# Nanobody design against the ARID domain of Arabidopsis high mobility group B protein 15

The target is the ARID domain of high mobility group B protein 15 from Arabidopsis thaliana.

Target sequence: VADPRLFMTSLERLHSLLGTKFMVPIIGGRDLDLHKLFVEVTSRGGINKILNERRWKEVTATFVFPPTATNASYVLRKYYFSLLNNYEQIYF

Starting nanobody (VHH): DVQLVESGGGLVQPGGSLRLSCAASGFTYSIAMMGWFRQAPGKEREFIGAIFLSGGSTYYAVSEKGRFTISRDNSKNTLYLQMNSLRPEDTAVYYCAAIVRGGRIGAYELFGYWGQGTLVTVSS

Backbone model:
């Protein structure tokens, strides 16, 4: 498991290299912990396995979201695909 | 371990075309991505583009003007760079590079494995 600072640096550089947009999402007024999200997904075998086995709720449950974040699970999944999927293909 | 060897460089006239090759050998099944870079005299190394070996998706530098095409031959573990409409400012040493799963992270933060480079000179 990569050091969180090395993870963020390498993730930003991948997006810059590929010309894709990178930003740290804010959910419920707080920055999304992208390293935690990556670790929780990859520890369960990667995004495709999680979705095929319908286990996305397990990943979502590891995060604390305010009650007003009614679409948190969906938004979290969208951010995984836009920000972390290519990184997973390279490093997992 | 992974080894990369470029070939196909040389002297070409402005407006001409050139195809570079990069042969990969060693533990090639661990390669996740291959890419092309170039370095002109006195300038920093510049990303040209890359291809994911799984699925074959290609990405080109934002500054790329559409004159270069990256492809590969899965059966030969060979990456290609087709360069068209060459200009004198394309003169550089062209490098092949790879990202290997579980391998070292290189000086350009992602690519830990590099070829020796092949010189392309565009001059009349």
């Amino acid at each position: 498991v990569a050091d969180p600072r090395l993870f963020m640096t390498s993730l930003e550089r991948l997006h810059s290299l590929l010309g894709t947009k990178f930003m740290v999402p804010i959910i419920g007024g707080r920055d999304l912990d992208l390293h935690k999200l990556f670790v929780e997904v990859t520890s369960r075998g990667g995004i495709n396995k999680i979705l095929n086995e319908r286990r996305w709720k397990e990943v979502t449950a590891t995060f604390v979201f305010p009650p007003t974040a009614t679409n948190a699970s969906y938004v979290l999944r969208k951010y995984y695909f836009s920000l972390l999927n290519n990184y997973e293909q390279i490093y997992f | 371990d992974v080894q990369l060897v470029e070939s196909g460089g040389g002297l070409v006239q402005p407006g001409g075309s050139l195809r570079l090759s990069c042969a990969a050998s060693g533990f090639t099944y661990s390669i996740a991505m291959m890419g092309w870079f170039r370095q002109a005299p006195g300038k920093e190394r510049e990303f040209i583009g890359a291809i994911f070996l799984s699925g074959g998706s290609t990405y080109y530098a934002v500054s790329e003007k559409g004159r270069f095409t990256i492809s590969r031959d899965n059966s030969k573990n060979t990456l290609y760079l087709q360069m068209n409409s060459l200009r004198p400012e394309d003169t550089a040493v062209y490098y092949c590079a790879a990202i290997v799963r579980g391998g070292r992270i290189g000086a350009y933060e992602l690519f830990g494995y590099w070829g020796q480079g092949t010189l392309v000179t565009v001059s009349s």

The site is mostly helical. It combines hydrophobic target residues, including L6, L14, L17, L18, I90 and Y91, with polar ones such as R13, N86 and Q89. Numbering runs sequentially along each chain and follows no antibody scheme.

All structures and outcomes here come from a prediction model, and real binding may differ. The starting nanobody, which the model cannot place reliably on the target, is the first working design.

## Round 1: E109D+L110I+G112H

Next to the starting nanobody, the E109D+L110I+G112H variant is predicted to bind far better, and it becomes the working design. In CDR3, I110 settles against target R13, L14 and L17, where two leucines and the arginine's aliphatic stem suit a branched hydrocarbon. Binder D109 only grazes target R13, and binder H112 makes no lasting contact. The isoleucine is a plausible contributor, but the gain belongs to the three replacements together.

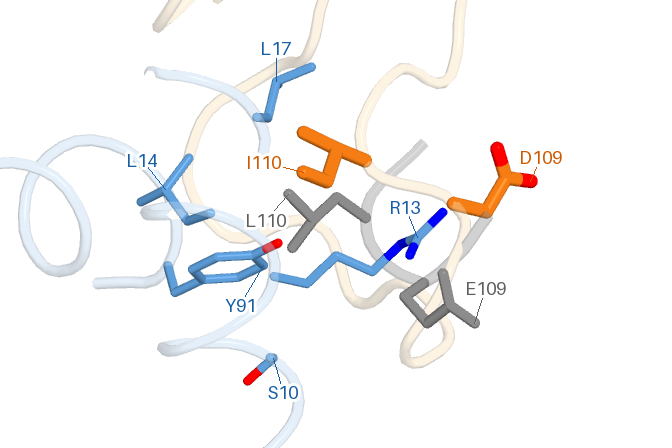
L110I and E109D beside target R13, L14 and L17, with old side chains gray, new ones orange and target residues blue. These views use one predicted model apiece and draw its polar contacts as dashes; the text counts only contacts that most of the models share.

## Round 2: A107P+I110L

Following A107P+I110L, the nanobody is expected to bind more weakly, so the pair is dropped. Binder P107 keeps the alanine's backbone hydrogen bond to target R13, and binder L110 covers the isoleucine's patch while also reaching target S10 and Y91. However, binder G102 loses its backbone pairing with target I90, which suggests that local gains come at a cost elsewhere in the loop.

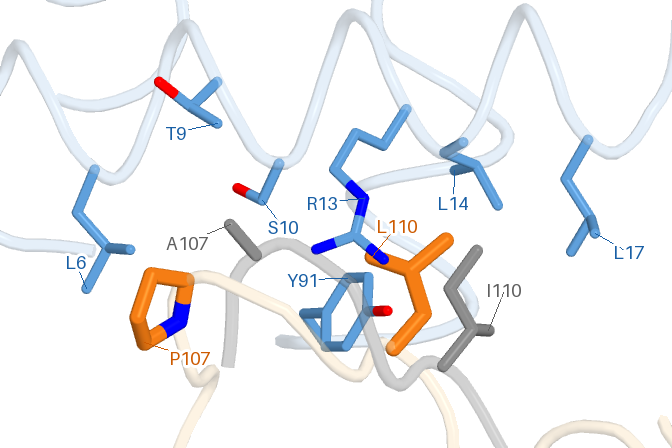
I110L and A107P with target residues including R13, L14, L17 and Y91.

## Round 3: V100S+G106S

The V100S+G106S variant binds better in the prediction, and both replacements are kept. Binder S100 brushes target I90, as the valine does, while binder S106 comes lightly against target L6 and S10. Nearby, binder I105 gains packing against target V1. The serines do little directly, so they may help through the shape of CDR3.

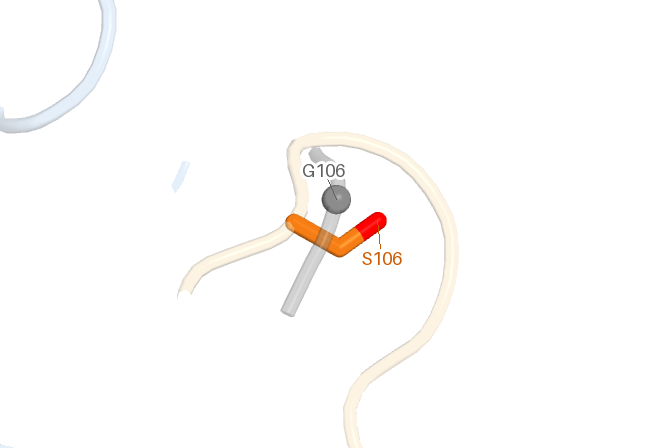
G106S, with no target residue near enough to be drawn.

## Round 4: Y29F+A107P+Y108G

Judged against the working design, the modelled hold of Y29F+A107P+Y108G is far looser, and the set is rejected. Contacts at the replaced positions hardly change, and CDR1 position 29 has no steady partner either way. Elsewhere, binder A32 and I99 lose their packing against target I90, as does binder F111 against target L17. New hydrogen bonds to the target backbone at I90 and F92 apparently cannot make up for that hydrophobic contact.

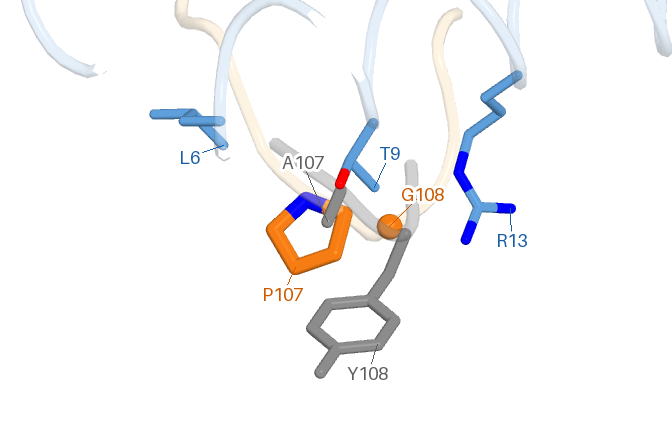
A107P and Y108G near target L6, T9 and R13.

## Round 5: S54R+A107P+I110L

Compared with the working design, S54R+A107P+I110L is predicted to bind far worse and is set aside. In CDR2, R54 only skims target N48 and Q89. Binder P107 adds contact with target L6, and binder L110 keeps the isoleucine's partners. The visible loss is the packing of binder Y59 against target N86, though this hardly explains so large a drop.

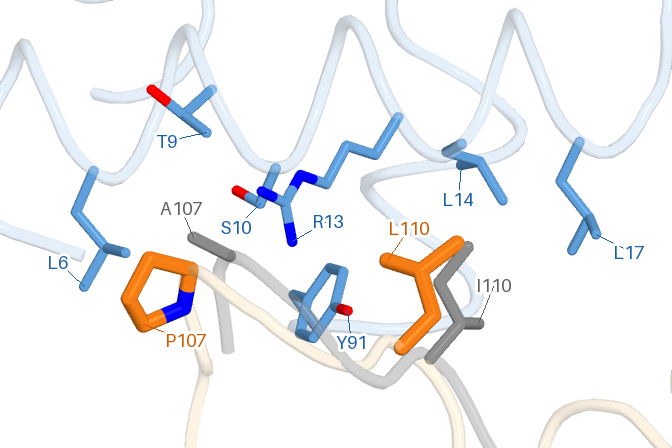
I110L and A107P among target residues including L6, R13, L14 and L17.

## Round 6: S100R+Y108G+I110L

After S100R+Y108G+I110L, computed binding is much weaker, and the working design stands. Binder R100 remains marginal to target I90, while binder G108 forms a backbone hydrogen bond to target R13. Packing disappears between binder Y59 and target N86, and between binder I105 and target Y91. Leucine at binder 110 again retains the isoleucine's contacts in a losing variant, so the position of the side-chain branch may matter, although I110L is never tested alone.

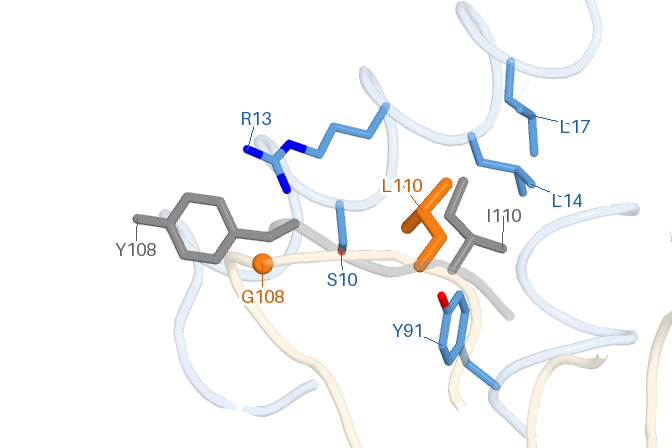
I110L and Y108G beside target S10, R13, L14, L17 and Y91.

## Round 7: S54R+G55T+I105P

The S54R+G55T+I105P variant is expected to bind better and becomes the working design. Binder R54 now rests against target Q89, which the serine only grazes, and binder T55 just reaches the same glutamine. Binder P105 preserves contact with target V1, L6 and Y91 and adds S10. Its ring offers a nonpolar surface and may also steady the loop. S54R appears in the losing set of round 5 too, so the accompanying replacements evidently matter.

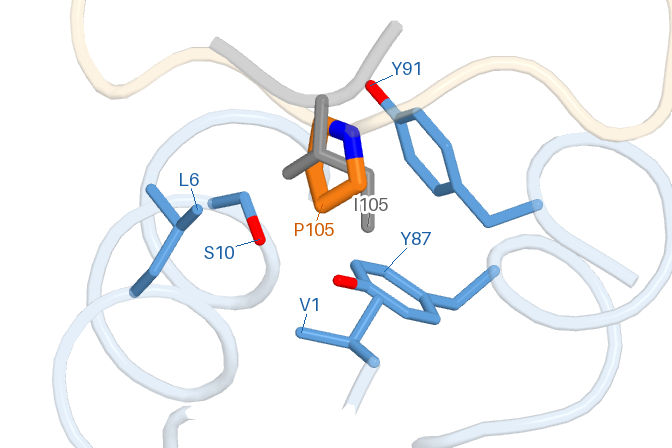
I105P with target V1, L6, S10, Y87 and Y91.

## Round 8: I99V+G103A

With I99V+G103A, the predicted hold is slightly firmer than that of the working design, and both replacements carry forward. The shorter binder V99 keeps target I90 but gives up Y91. Binder A103 packs against that tyrosine and forms a backbone-to-backbone hydrogen bond with target I90, where the glycine only brushes both. This trade could account for the small gain.

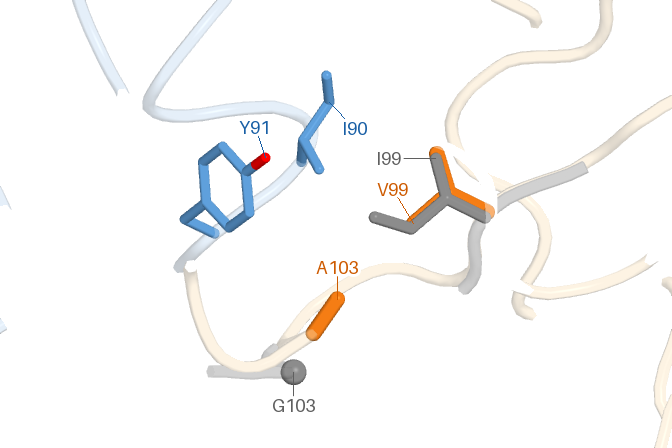
G103A and I99V next to target I90 and Y91.

## Round 9: F52E+G102F+A107W

Next to the working design, F52E+G102F+A107W is predicted to bind far worse and is discarded. The model no longer finds a reliable placement, so there are no new contacts to read. In the working design, binder F52 spans target L18, N86, Q89 and I90, and binder G102 pairs with the target backbone at I90. A carboxylate probably suits the phenylalanine's partly hydrophobic seat poorly, but the added bulk in CDR3 could also be responsible.

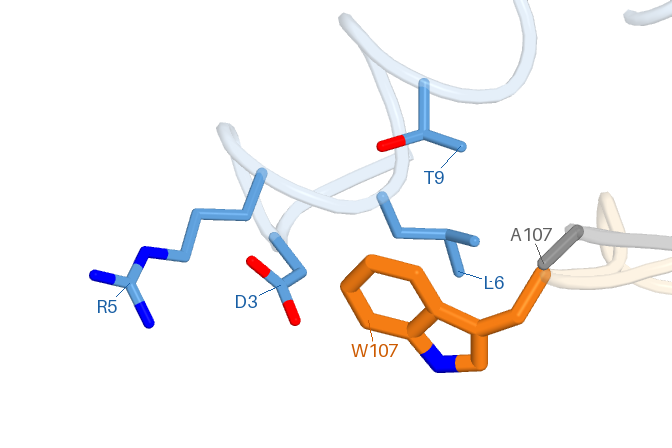
A107W with target D3, R5, L6 and T9.

## Round 10: T55H+I110A

Following T55H+I110A, the nanobody is expected to bind much more weakly, and neither replacement is kept. Binder H55 gains a hydrogen bond to target N86 and packs against Q89. The small A110, however, loses the isoleucine's packing against target R13, L14 and L17. Binder F111 also lets go of target L17, and binder V99 of target I90. Uncovering these hydrophobic surfaces likely outweighs the new contacts.

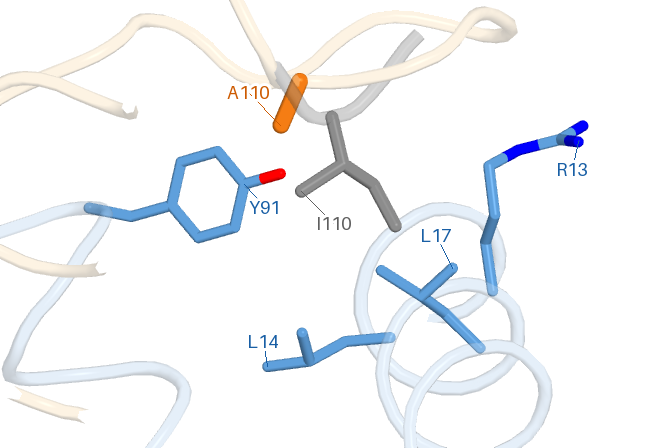
I110A beside target R13, L14, L17 and Y91.

## Round 11: F52D+R54N+Y108Q

The F52D+R54N+Y108Q variant binds far worse in the model, leaving the working design unchanged. Binder D52 loses the phenylalanine's contacts with target L18 and I90 and scarcely reaches N86 and Q89. Binder N54 hydrogen bonds to target Q89, and binder Q108 retains the backbone bond to target R13. Together with round 9, this suggests that a small or charged group cannot stand in for the ring at binder 52.

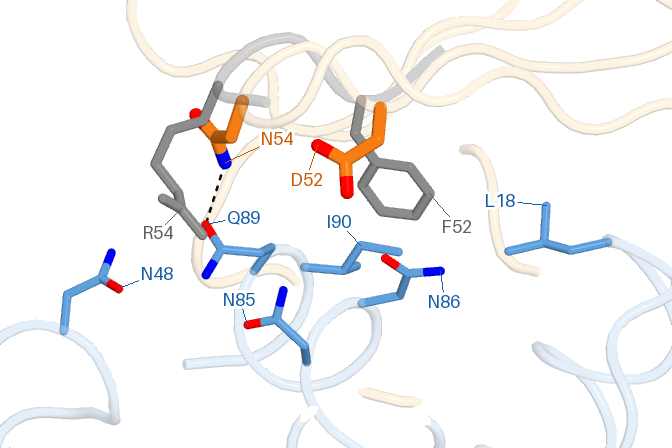
F52D and R54N near target residues including L18, N86, Q89 and I90.

## Round 12: P105L+Y108E

Judged against the working design, the computed hold of P105L+Y108E is looser, so the pair is dropped. Binder L105 extends the proline's contacts to target L6 and Y87. Binder E108 loses the tyrosine's backbone hydrogen bond to target R13, while binder S106 gains one. Despite their opposite charges, the glutamate and arginine hardly meet, so an acid placed near a base does not guarantee a salt bridge.

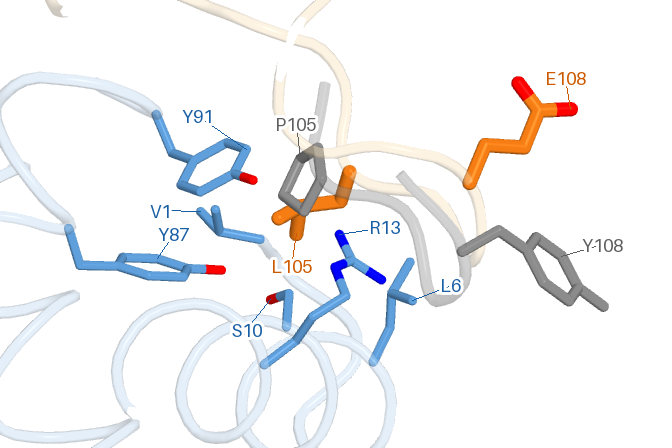
P105L and Y108E with target residues including L6, R13, Y87 and Y91.

## Round 13: T55S+A103S

The T55S+A103S variant is predicted to bind about as well as the working design, which stays in place. Binder S103 gives up the alanine's backbone bond to target I90 and its packing against Y91. Meanwhile, binder S55 hydrogen bonds to target Q89, and the backbone of binder A107 to target R13. The gains and losses appear to cancel.

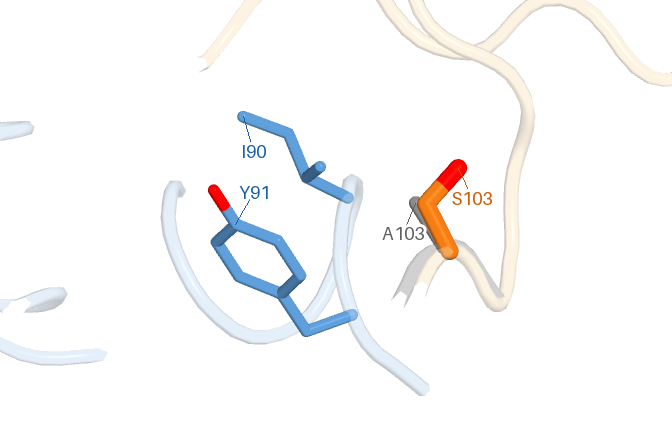
A103S beside target I90 and Y91.

## Round 14: P105L+A107P+Y108G

After P105L+A107P+Y108G, modelled binding is slightly weaker, and the set is not adopted. Binder L105 adds target L6, and backbone bonding to target R13 moves from binder position 108 to 106 and 107. This rearrangement may soften the loss. A107P+Y108G accompanies a far larger drop in round 4, but both the background and the third replacement differ there.

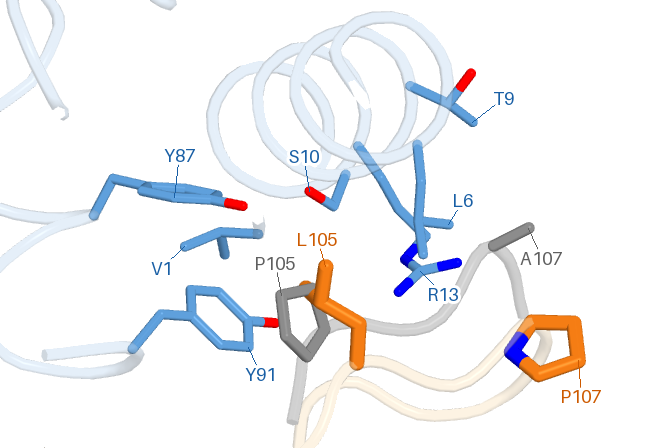
P105L and A107P near target residues including V1, L6, R13 and Y91.

## Round 15: G102R+A107E

The G102R+A107E variant is expected to bind about equally well and is not carried forward. Binder R102 preserves the backbone pairing with target I90, so that bond does not require glycine. Binder E107 packs against target T9 and makes a backbone hydrogen bond to R13, both of which the alanine only skims. These additions bring no clear benefit.

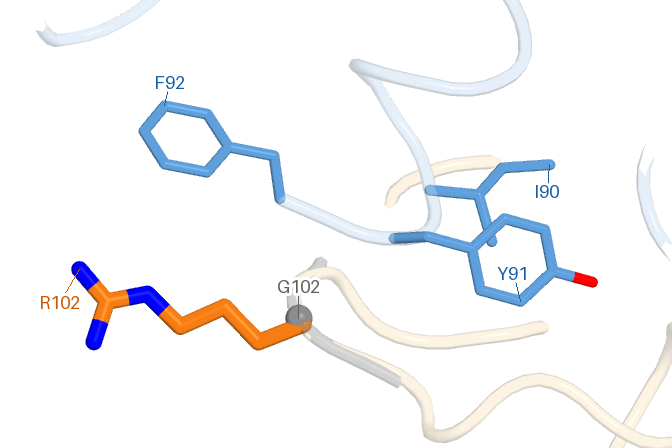
G102R with target I90, Y91 and F92.

## The resulting design and what the target favors

The best design overall is the working design from round 8, which combines the replacements of rounds 1, 3, 7 and 8. It has a confidently modelled interface and is predicted to bind far better than the start.

Final sequence: DVQLVESGGGLVQPGGSLRLSCAASGFTYSIAMMGWFRQAPGKEREFIGAIFLRTGSTYYAVSEKGRFTISRDNSKNTLYLQMNSLRPEDTAVYYCAAVSRGARPSAYDIFHYWGQGTLVTVSS

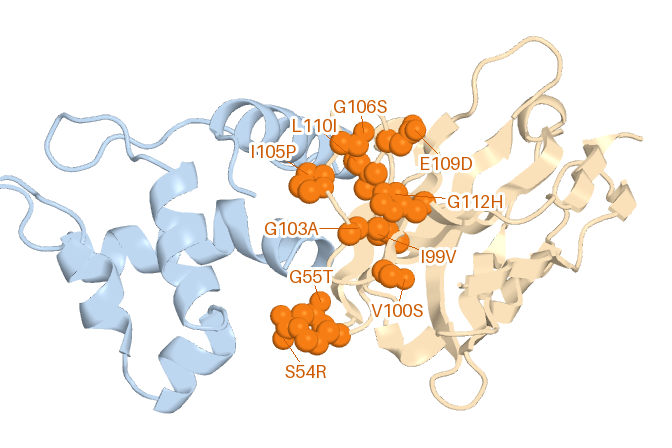
The whole final complex, with the target pale blue, the binder pale orange and side chains that differ from the start as orange spheres.

The predictions favor hydrophobic cover over two parts of the site. Binder I110 covers target R13, L14 and L17, with binder F47 and F111 also meeting L17. Binder A32, M33, F52 and V99 gather around target I90, while binder F52 and Y59 both reach target L18 and N86. At the edges, binder R54 rests against target Q89 and binder P105 against target V1 and Y91. Backbone hydrogen bonds tie binder 102 and 103 to target I90, and binder 108 to target R13.

Because replacements are always tested in groups, preferences at single positions remain inferences. The predictions favor isoleucine at binder 110, aromatic rings at 52 and 108, and compact nonpolar residues at 99, 103 and 105, with some room for polar alternatives at 55, 102, 103 and 107. They disfavor sets that put an acid at 52, alanine or leucine at 110, or proline at 107, or that remove Y108. Above all, they weigh against giving up packing on target L17, L18 and I90 in exchange for extra hydrogen bonds.